The target is a DUF4926 domain-containing protein from the cyanobacterial family Aphanothecaceae. Its site consisted mostly of beta strands, with hydrophobic side chains bordered by glutamates and a bit of helix alongside.

Target sequence (possibly one domain of the protein): MQLPLFSEVRLTTDLPNYNLNKGCSAIIVEHFQNKEEKGYLLEVLDENNQGYRIIAVTPNQIELINSYHKTKETAIYLGQI

Starting antibody Fv: VH: EVQLVQSGAEVKKPGSSVKVSCKASGYTFNNYAISWVRQAPGQGLEWMGVILIEFDYTNYAQKFQGRVTITADESTSTAYMELSSLRSEDTAVYYCARLAQTNLTWIDYWGQGTLVTVSS VL: NFMLTQPHSVSESPGKTVTISCTRSSGNIGRFNVQWYQQRPGSAPTTVIYENNKRFSGVPDRFSGSIDSSSNSASLTISGLKTEDEADYYCQSFDSESRAYVFGGGTKLTVL

This is the structural model for those sequences.
Amino acid sequence: MQLPLFSEVRLTTDLPNYNLNKGCSAIIVEHFQNKEEKGYLLEVLDENNQGYRIIAVTPNQIELINSYHKTKETAIYLGQI
Amino acid sequence: EVQLVQSGAEVKKPGSSVKVSCKASGYTFNNYAISWVRQAPGQGLEWMGVILIEFDYTNYAQKFQGRVTITADESTSTAYMELSSLRSEDTAVYYCARLAQTNLTWIDYWGQGTLVTVSS
Amino acid sequence: NFMLTQPHSVSESPGKTVTISCTRSSGNIGRFNVQWYQQRPGSAPTTVIYENNKRFSGVPDRFSGSIDSSSNSASLTISGLKTEDEADYYCQSFDSESRAYVFGGGTKLTVL
């Protein structure tokens, strides 16, 4: 059903409006709080700028890689396991 | 040419509501998010909230939660911001702002601003 | 939640170079990109720098942006100052916890 916050996902399709290709990985940071599960906000690492982008996707544009993605930032949010 | 044209200045009494419009042109309205930002006289910029039109999703700054409503009418390419229970501290210029298509973390184009004056 | 702190005002002579700082109070400045907006008196803001160091369309190359991880800050640098550069300048970043924009307090640039 709804994928957990901080899950690692990948794009199942190209997203030309974001200039992103199928297979690009990202982290879930928000659920859209509607009558149906309508989407997610994703953090996508921009390697050129060393910062993260924020994009919005529908559930069928992503698939789960890992329920909890361990990054430096995610570890801080989860108490640095 | 991207344009965001806002409704005219308004004078309101405390306790009333205001609804500011922002008509977009020169691009595909649904493909972009719209934020609202305000600026009290002599003060800095303050983010109020955003609408992701394609997703019918809104997020509001905690300070305005419960008082602000951001909507969009796709048929007229117009976004709206309504602020209720107005107080004198809400006197400000209100801007609509289009978020970049490739990254939701920044603004590419700004509306001209709408002065809302709240006075008793 | 974090704040972006800017100097209240800066001034410099025409033809010189000025740097406006933007310091993040907690967390890393590099976590999200920093933007810079220019606001001339009586006008709406306009986007000058996006994604740390990219100039928006029509912005002269004498405007540049940078990030310094060691001081946890961003900077807007304006070289060859012109009187038309006299404006307020705001930095902005993104707070993932609240999904909100965070603006710096603004810097008034005076060109004397």

The structures here, and every verdict on binding, came from computation rather than experiment. Numbering runs sequentially along each chain. Binder residues are marked VH or VL, and unmarked residues are the target's.

At the start, CDR-H3 paired its backbone with the target's Ile54, CDR-H2 covered Phe32, and VL arginines formed salt bridges with Glu30 and Glu43. The template, meaning the best design so far, began as this Fv.

## Candidate 1

VH tyrosine 57 went to isoleucine, and VL asparagine 33 to threonine. The tyrosine had hydrogen-bonded to Glu30 and leaned on Phe32, while the asparagine had only grazed Asn49, Gly51 and Tyr52.

So here's the deal with this variant: it was predicted to bind far worse. No reliable pose emerged, though isoleucine's lack of a ring and hydroxyl was a plausible cause.

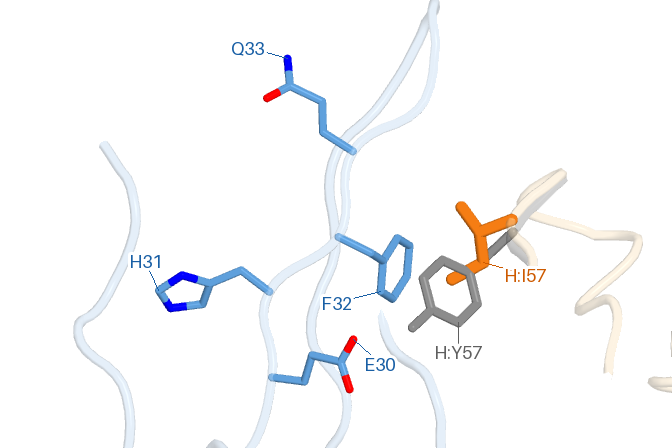
VH tyrosine 57 (gray, old) to isoleucine (orange, new), with the target's Glu30 and Phe32 in blue. Dashes in these pictures mark polar contacts in a single prediction; the text counts only contacts that most of the models share.

## Candidate 2

The mutations were VH phenylalanine 55 to tryptophan and VL arginine 99 to aspartate. The phenylalanine had rested against Phe32 and Ala56 through Thr58. The arginine had salt-bridged Glu30 and hydrogen-bonded to Val29's backbone.

The computed result was weaker binding. Tryptophan kept much of the packing, but aspartate put a negative charge beside Glu30, which also lost its bond to VH Tyr57. Repulsion probably contributed.

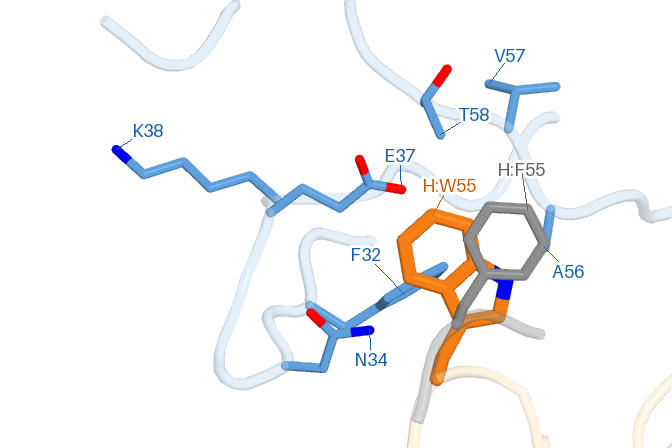
VH phenylalanine 55 to tryptophan, near Phe32, Glu37, Val57 and Thr58.

## Candidate 3

This paired VH leucine 104 to isoleucine with VL asparagine 52 to glutamate. The leucine had bonded backbone to backbone with Ile54 and contacted Ile54 and Ile55. The asparagine had just brushed Asn49.

Bearing these mutations, the Fv was expected to bind far less strongly, and it could not be placed with confidence. Branching next to the backbone may have disturbed the CDR-H3 pairing.

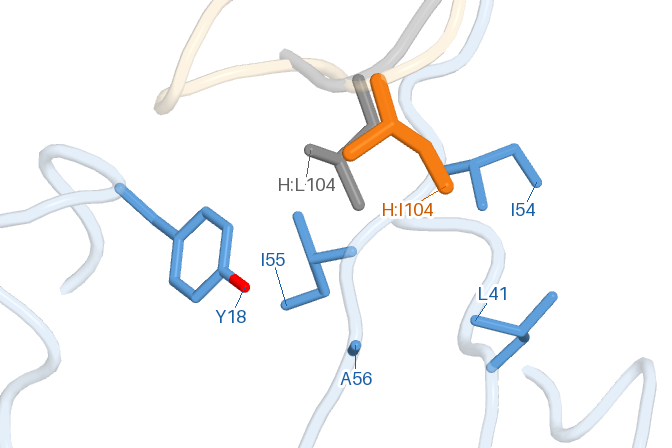
VH leucine 104 to isoleucine, beside Leu41, Ile54 and Ile55.

## Candidate 4

In CDR-H3, VH glutamine 101 went to lysine and VH asparagine 103 to methionine. The glutamine had hydrogen-bonded to Asn17. The asparagine had lain against Arg53 and bonded to Ile54's backbone.

Relative to the template, the pair greatly weakened the modelled association, leaving no trustworthy pose. Losing the amides, which both donate and accept hydrogen bonds, may have been responsible.

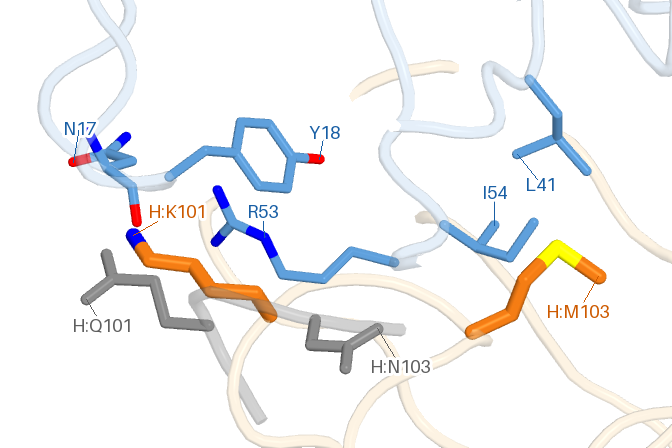
VH glutamine 101 to lysine and asparagine 103 to methionine, laid onto the template's pose near Asn17, Arg53 and Ile54.

## Candidate 5

Here VH leucine 104 went to valine and VL phenylalanine 32 to lysine. Both had touched Ile54, with the leucine also reaching Ile55 and the phenylalanine Glu43 and Tyr52.

This variant was a much weaker predicted binder than the template. Its pose was uncertain, but both mutations plausibly stripped hydrophobic cover from Ile54.

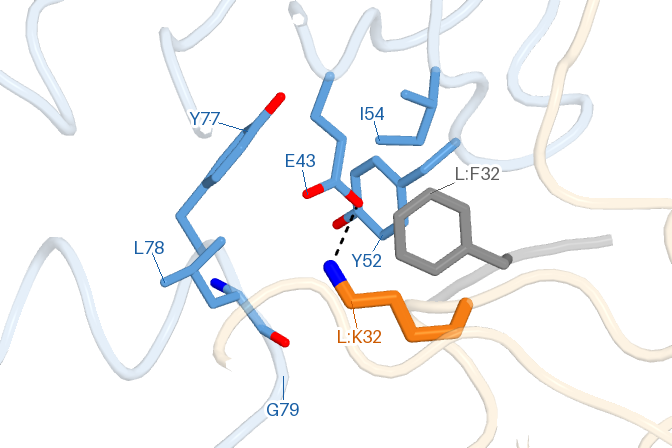
VL phenylalanine 32 to lysine, with Glu43, Tyr52 and Ile54.

## Candidate 6

VH alanine 100 went to proline, and VL phenylalanine 94 to tyrosine. The alanine had made no lasting target contact, while the CDR-L3 phenylalanine had sat against Ile54.

Here's how that went: predicted binding was better, and this became the template. Tyrosine stayed on Ile54, proline stayed off the target, and VH Gln101 stopped packing against Asn17, so the contacts did not explain the gain. Proline may have stiffened CDR-H3 in a useful shape, but neither mutation was tested alone.

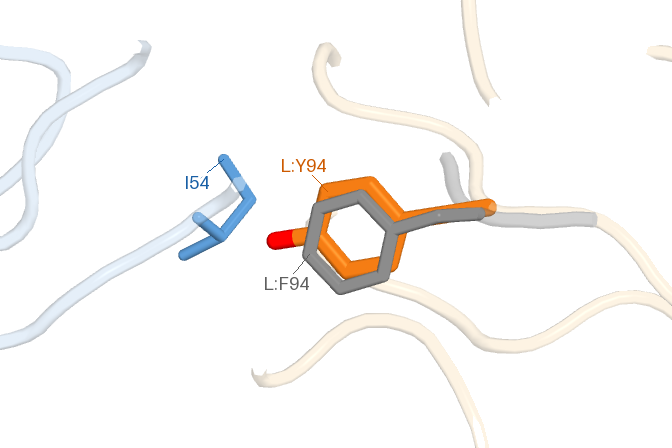
VL phenylalanine 94 to tyrosine, next to Ile54.

## Candidate 7

The mutations were VH glutamate 54 to leucine and VH asparagine 103 to leucine. The glutamate had only skimmed Glu37, whereas the asparagine had engaged Arg53 and Ile54's backbone.

Computed binding came out far weaker. VH Leu103 now paired its backbone with Ile54, while VH Leu104 lost that pairing and VH Thr102 lost its bond to Arg53. The loop had apparently slipped, suggesting that the asparagine helped hold its register.

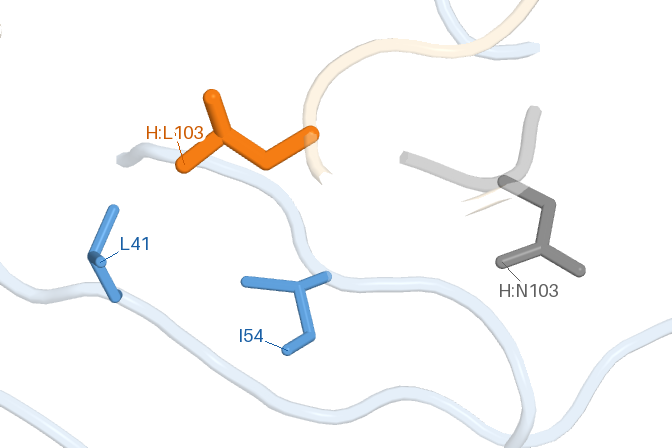
VH asparagine 103 to leucine near Leu41 and Ile54, with the template laid onto the new pose.

## Candidate 8

This combined VH threonine 102 to leucine with VL asparagine 28 to serine. The threonine had touched Tyr18 and bonded through its backbone to Arg53. The asparagine had no regular partner on the target.

With these changes, the Fv was predicted to bind less strongly. Leucine engaged Tyr18 and Ala56, and VL Glu51 gained a salt bridge to Arg53, but VH Asn103 let go of Ile54's backbone. The extra bulk may have pushed CDR-H3 into a poorer arrangement.

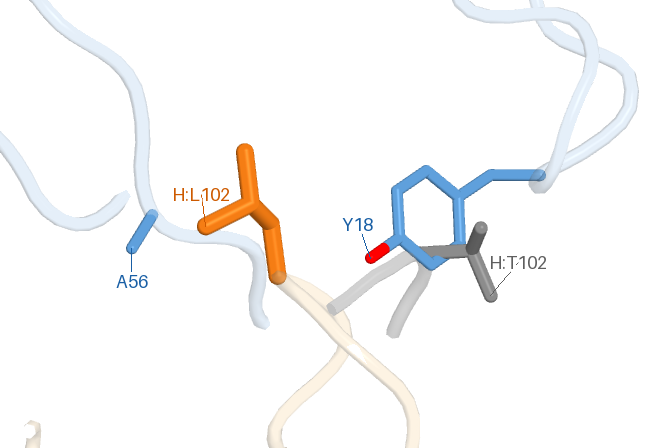
VH threonine 102 to leucine near Tyr18 and Ala56, with the template laid onto the new pose.

## Candidate 9

In CDR-H2, VH leucine 52 went to tryptophan and VH phenylalanine 55 to proline. Both had contacted Phe32, and the phenylalanine had also covered Lys38, Gly39 and Ala56 through Thr58.

Against the template, this sharply weakened the predicted association, and no dependable pose was found. Tryptophan may have crowded Phe32, while proline removed a broad aromatic surface.

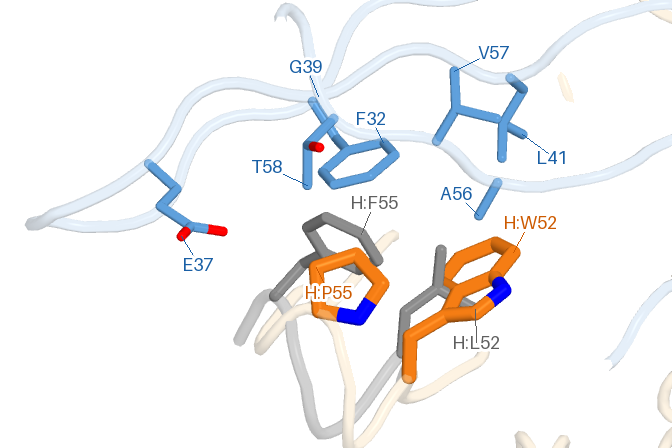
VH leucine 52 to tryptophan and phenylalanine 55 to proline, around Phe32, Ala56 and Val57.

## Candidate 10

VH tyrosine 57 went to proline, and VL arginine 31 to serine. The tyrosine had engaged Glu30 and Phe32. The arginine had salt-bridged Glu43 and met Tyr52 through both side chain and backbone.

The variant was modelled as a far weaker binder than the template. Proline had no stable contact, and serine kept only the backbone bond to Tyr52. Giving up partners for both glutamates was a likely cost.

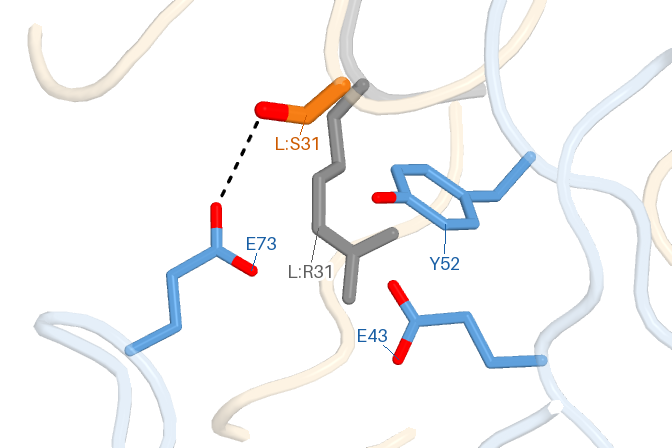
VL arginine 31 to serine, with Glu43 and Tyr52.

## Candidate 11

The mutations were VH phenylalanine 55 to glutamate and VL glutamate 51 to asparagine. The ring had covered the patch around Phe32 and Val57. The glutamate had made a backbone bond to Asn49 and sat near the similarly charged Asp46.

The upshot was worse predicted binding. The charge conflict disappeared, but VH Glu55 reached only Phe32 and Ala56. Putting a charge on that largely nonpolar patch probably outweighed any relief.

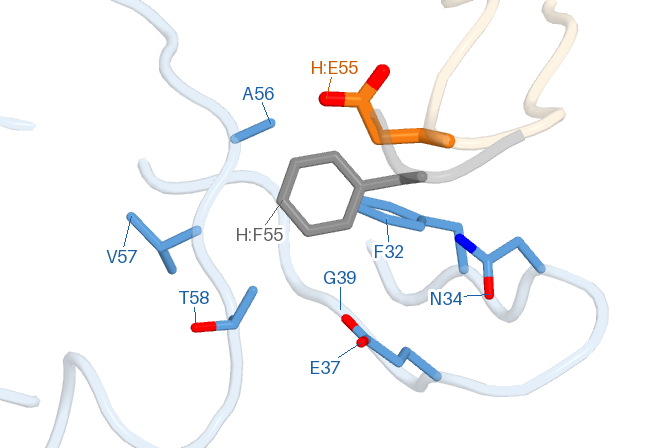
VH phenylalanine 55 to glutamate, near Phe32, Ala56, Val57 and Thr58.

## Candidate 12

Here VH threonine 102 went to glycine and VL asparagine 33 to glycine. The threonine had contacted Tyr18 and, through its backbone, Arg53. The asparagine had lightly touched Asn49, Gly51 and Tyr52.

The computation gave tighter binding, and both mutations joined the template. VH Gly102 kept the Arg53 bond, VL Gly33 made no persistent contact, and VL Arg99 gained Leu41, although VL Ser96 lost a bond to Glu43. Less bulk or more backbone freedom, at either position, may have let the loops settle better.

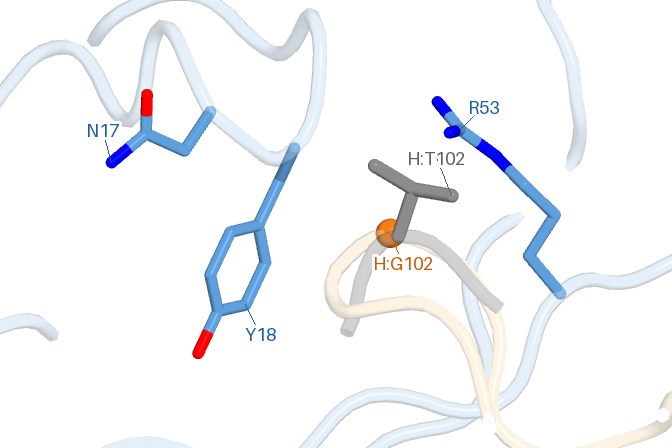
VH threonine 102 to glycine, with Asn17, Tyr18 and Arg53.

## Candidate 13

This paired VH phenylalanine 55 to isoleucine with VL arginine 99 to tryptophan. The phenylalanine had spanned Phe32, Gly39 and Ala56 through Thr58, and the arginine had salt-bridged Glu30 and touched Leu41.

Carrying both, the Fv was expected to bind much less strongly. Isoleucine reached only Phe32. Tryptophan retained the packing without the salt bridge, and VH Tyr57 lost its Glu30 bond. Both the reduced coverage and the lost polar pairing probably mattered.

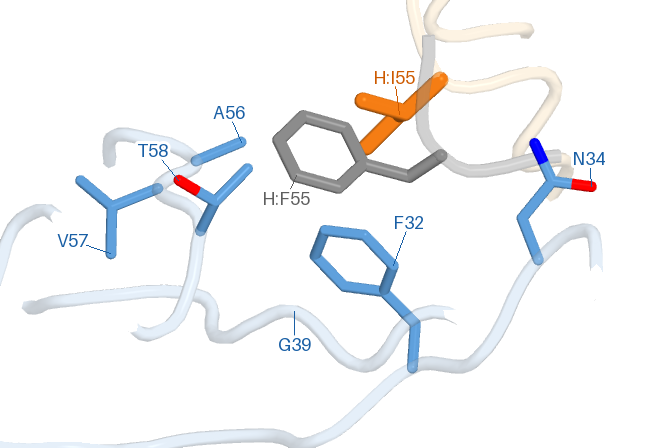
VH phenylalanine 55 to isoleucine, near Phe32, Gly39 and Val57.

## Candidate 14

VH glutamine 101 went to leucine, as did VH glycine 102. The glutamine had rested on Tyr18, and the glycine's backbone had bonded to Arg53.

Compared with the template, this weakened the computed association. VH Leu101 paired its backbone with Ala56, and VH Leu102 met Leu15 and Tyr18 but dropped the Arg53 bond. VL Arg99 also left Leu41, hinting that the Fv had shifted to fit the leucines.

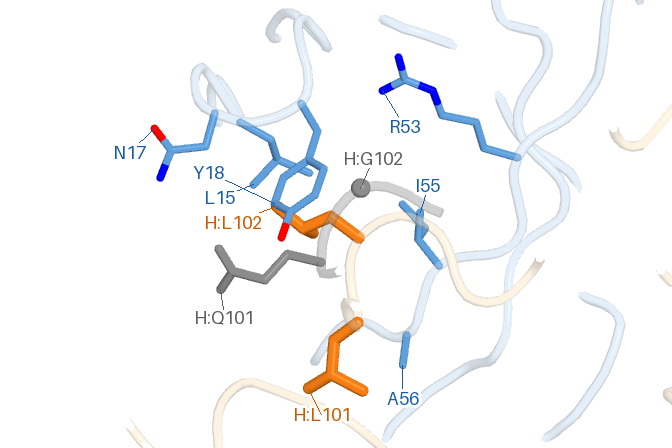
VH glutamine 101 to leucine and glycine 102 to leucine, among Leu15, Tyr18, Arg53 and Ala56.

## Candidate 15

The mutations were VH glycine 102 to leucine and VL asparagine 28 to serine. Only the glycine had a steady contact, its backbone bond to Arg53.

This variant was a far weaker predicted binder than the template. Leucine kept that bond and added Asn17 and Tyr18, serine stayed clear of the target, and VL Arg99 again lost Leu41. Bulk may have hindered seating, though the contacts hardly explained so large a drop.

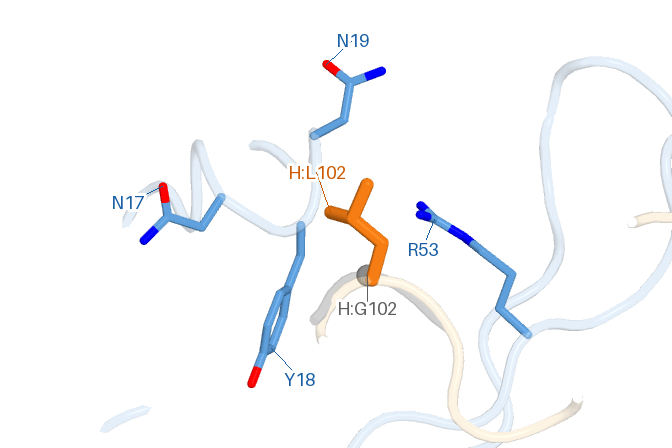
VH glycine 102 to leucine, beside Asn17, Tyr18 and Arg53.

## Candidate 16

VH glycine 102 to leucine came with VL phenylalanine 32 to histidine. The glycine had bonded to Arg53, and the phenylalanine had lain against Glu43, Tyr52 and Ile54.

So here's the deal with this pair: predicted binding was worse. Leucine kept the Arg53 bond and touched Tyr18 and Asn19, while histidine hydrogen-bonded to Glu43 and still met Tyr52 and Ile54. VL Arg99 lost Leu41 once more, which cast suspicion on the leucine, although it was never tested alone.

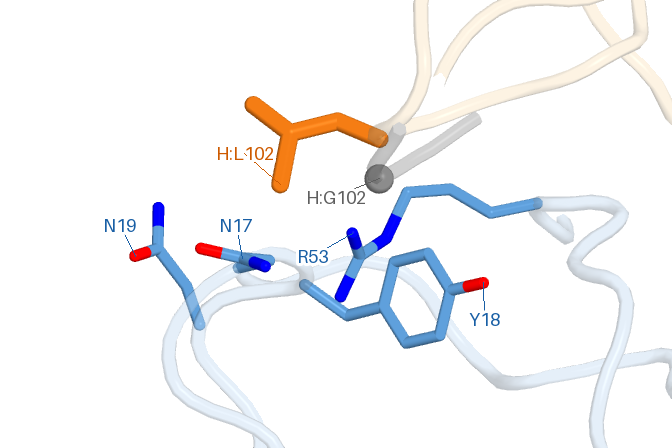
VH glycine 102 to leucine, with Tyr18, Asn19 and Arg53.

## What the predictions favored

The best design was candidate 12, predicted to bind far better than the start and modelled with a confident interface. It carried VH alanine 100 to proline, VH threonine 102 to glycine, VL asparagine 33 to glycine and VL phenylalanine 94 to tyrosine.

Final sequence: VH: EVQLVQSGAEVKKPGSSVKVSCKASGYTFNNYAISWVRQAPGQGLEWMGVILIEFDYTNYAQKFQGRVTITADESTSTAYMELSSLRSEDTAVYYCARLPQGNLTWIDYWGQGTLVTVSS VL: NFMLTQPHSVSESPGKTVTISCTRSSGNIGRFGVQWYQQRPGSAPTTVIYENNKRFSGVPDRFSGSIDSSSNSASLTISGLKTEDEADYYCQSYDSESRAYVFGGGTKLTVL

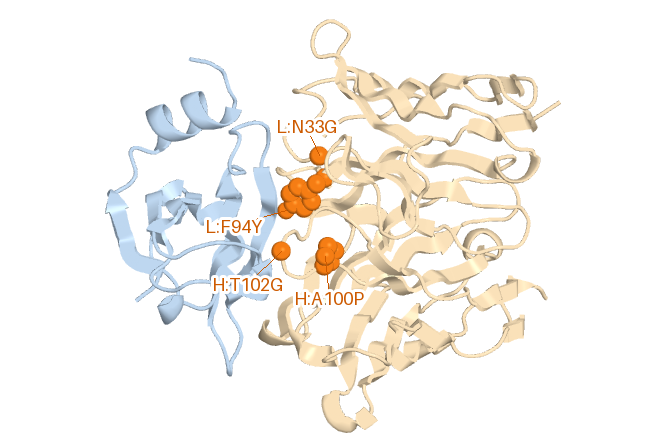
The final complex, with the target pale blue, the binder pale orange and the mutated side chains as orange spheres.

Mutations always came in pairs, so preferences at single positions are inferences. The predictions favored CDR-H3 lying along the target's Arg53 to Ile55 strand, with proline at VH 100, glycine at VH 102, an amide at VH 103 and leucine at VH 104. Aromatics at VL 32 and VL 94 covered Ile54, while VH Leu52, VH Phe55 and VH Tyr57 enclosed Phe32. Glu30 was best served by VL Arg99 and the hydroxyl of VH Tyr57, and VL Arg31 lay against Tyr52.

The predictions disfavored leucine at VH 102, hydrophobic replacements at VH 103, beta branching at VH 104, negative charge beside Glu30, and every replacement tried for VH Phe55. On this target, they rewarded small adjustments around the backbone pairing more than extra contacts from larger side chains.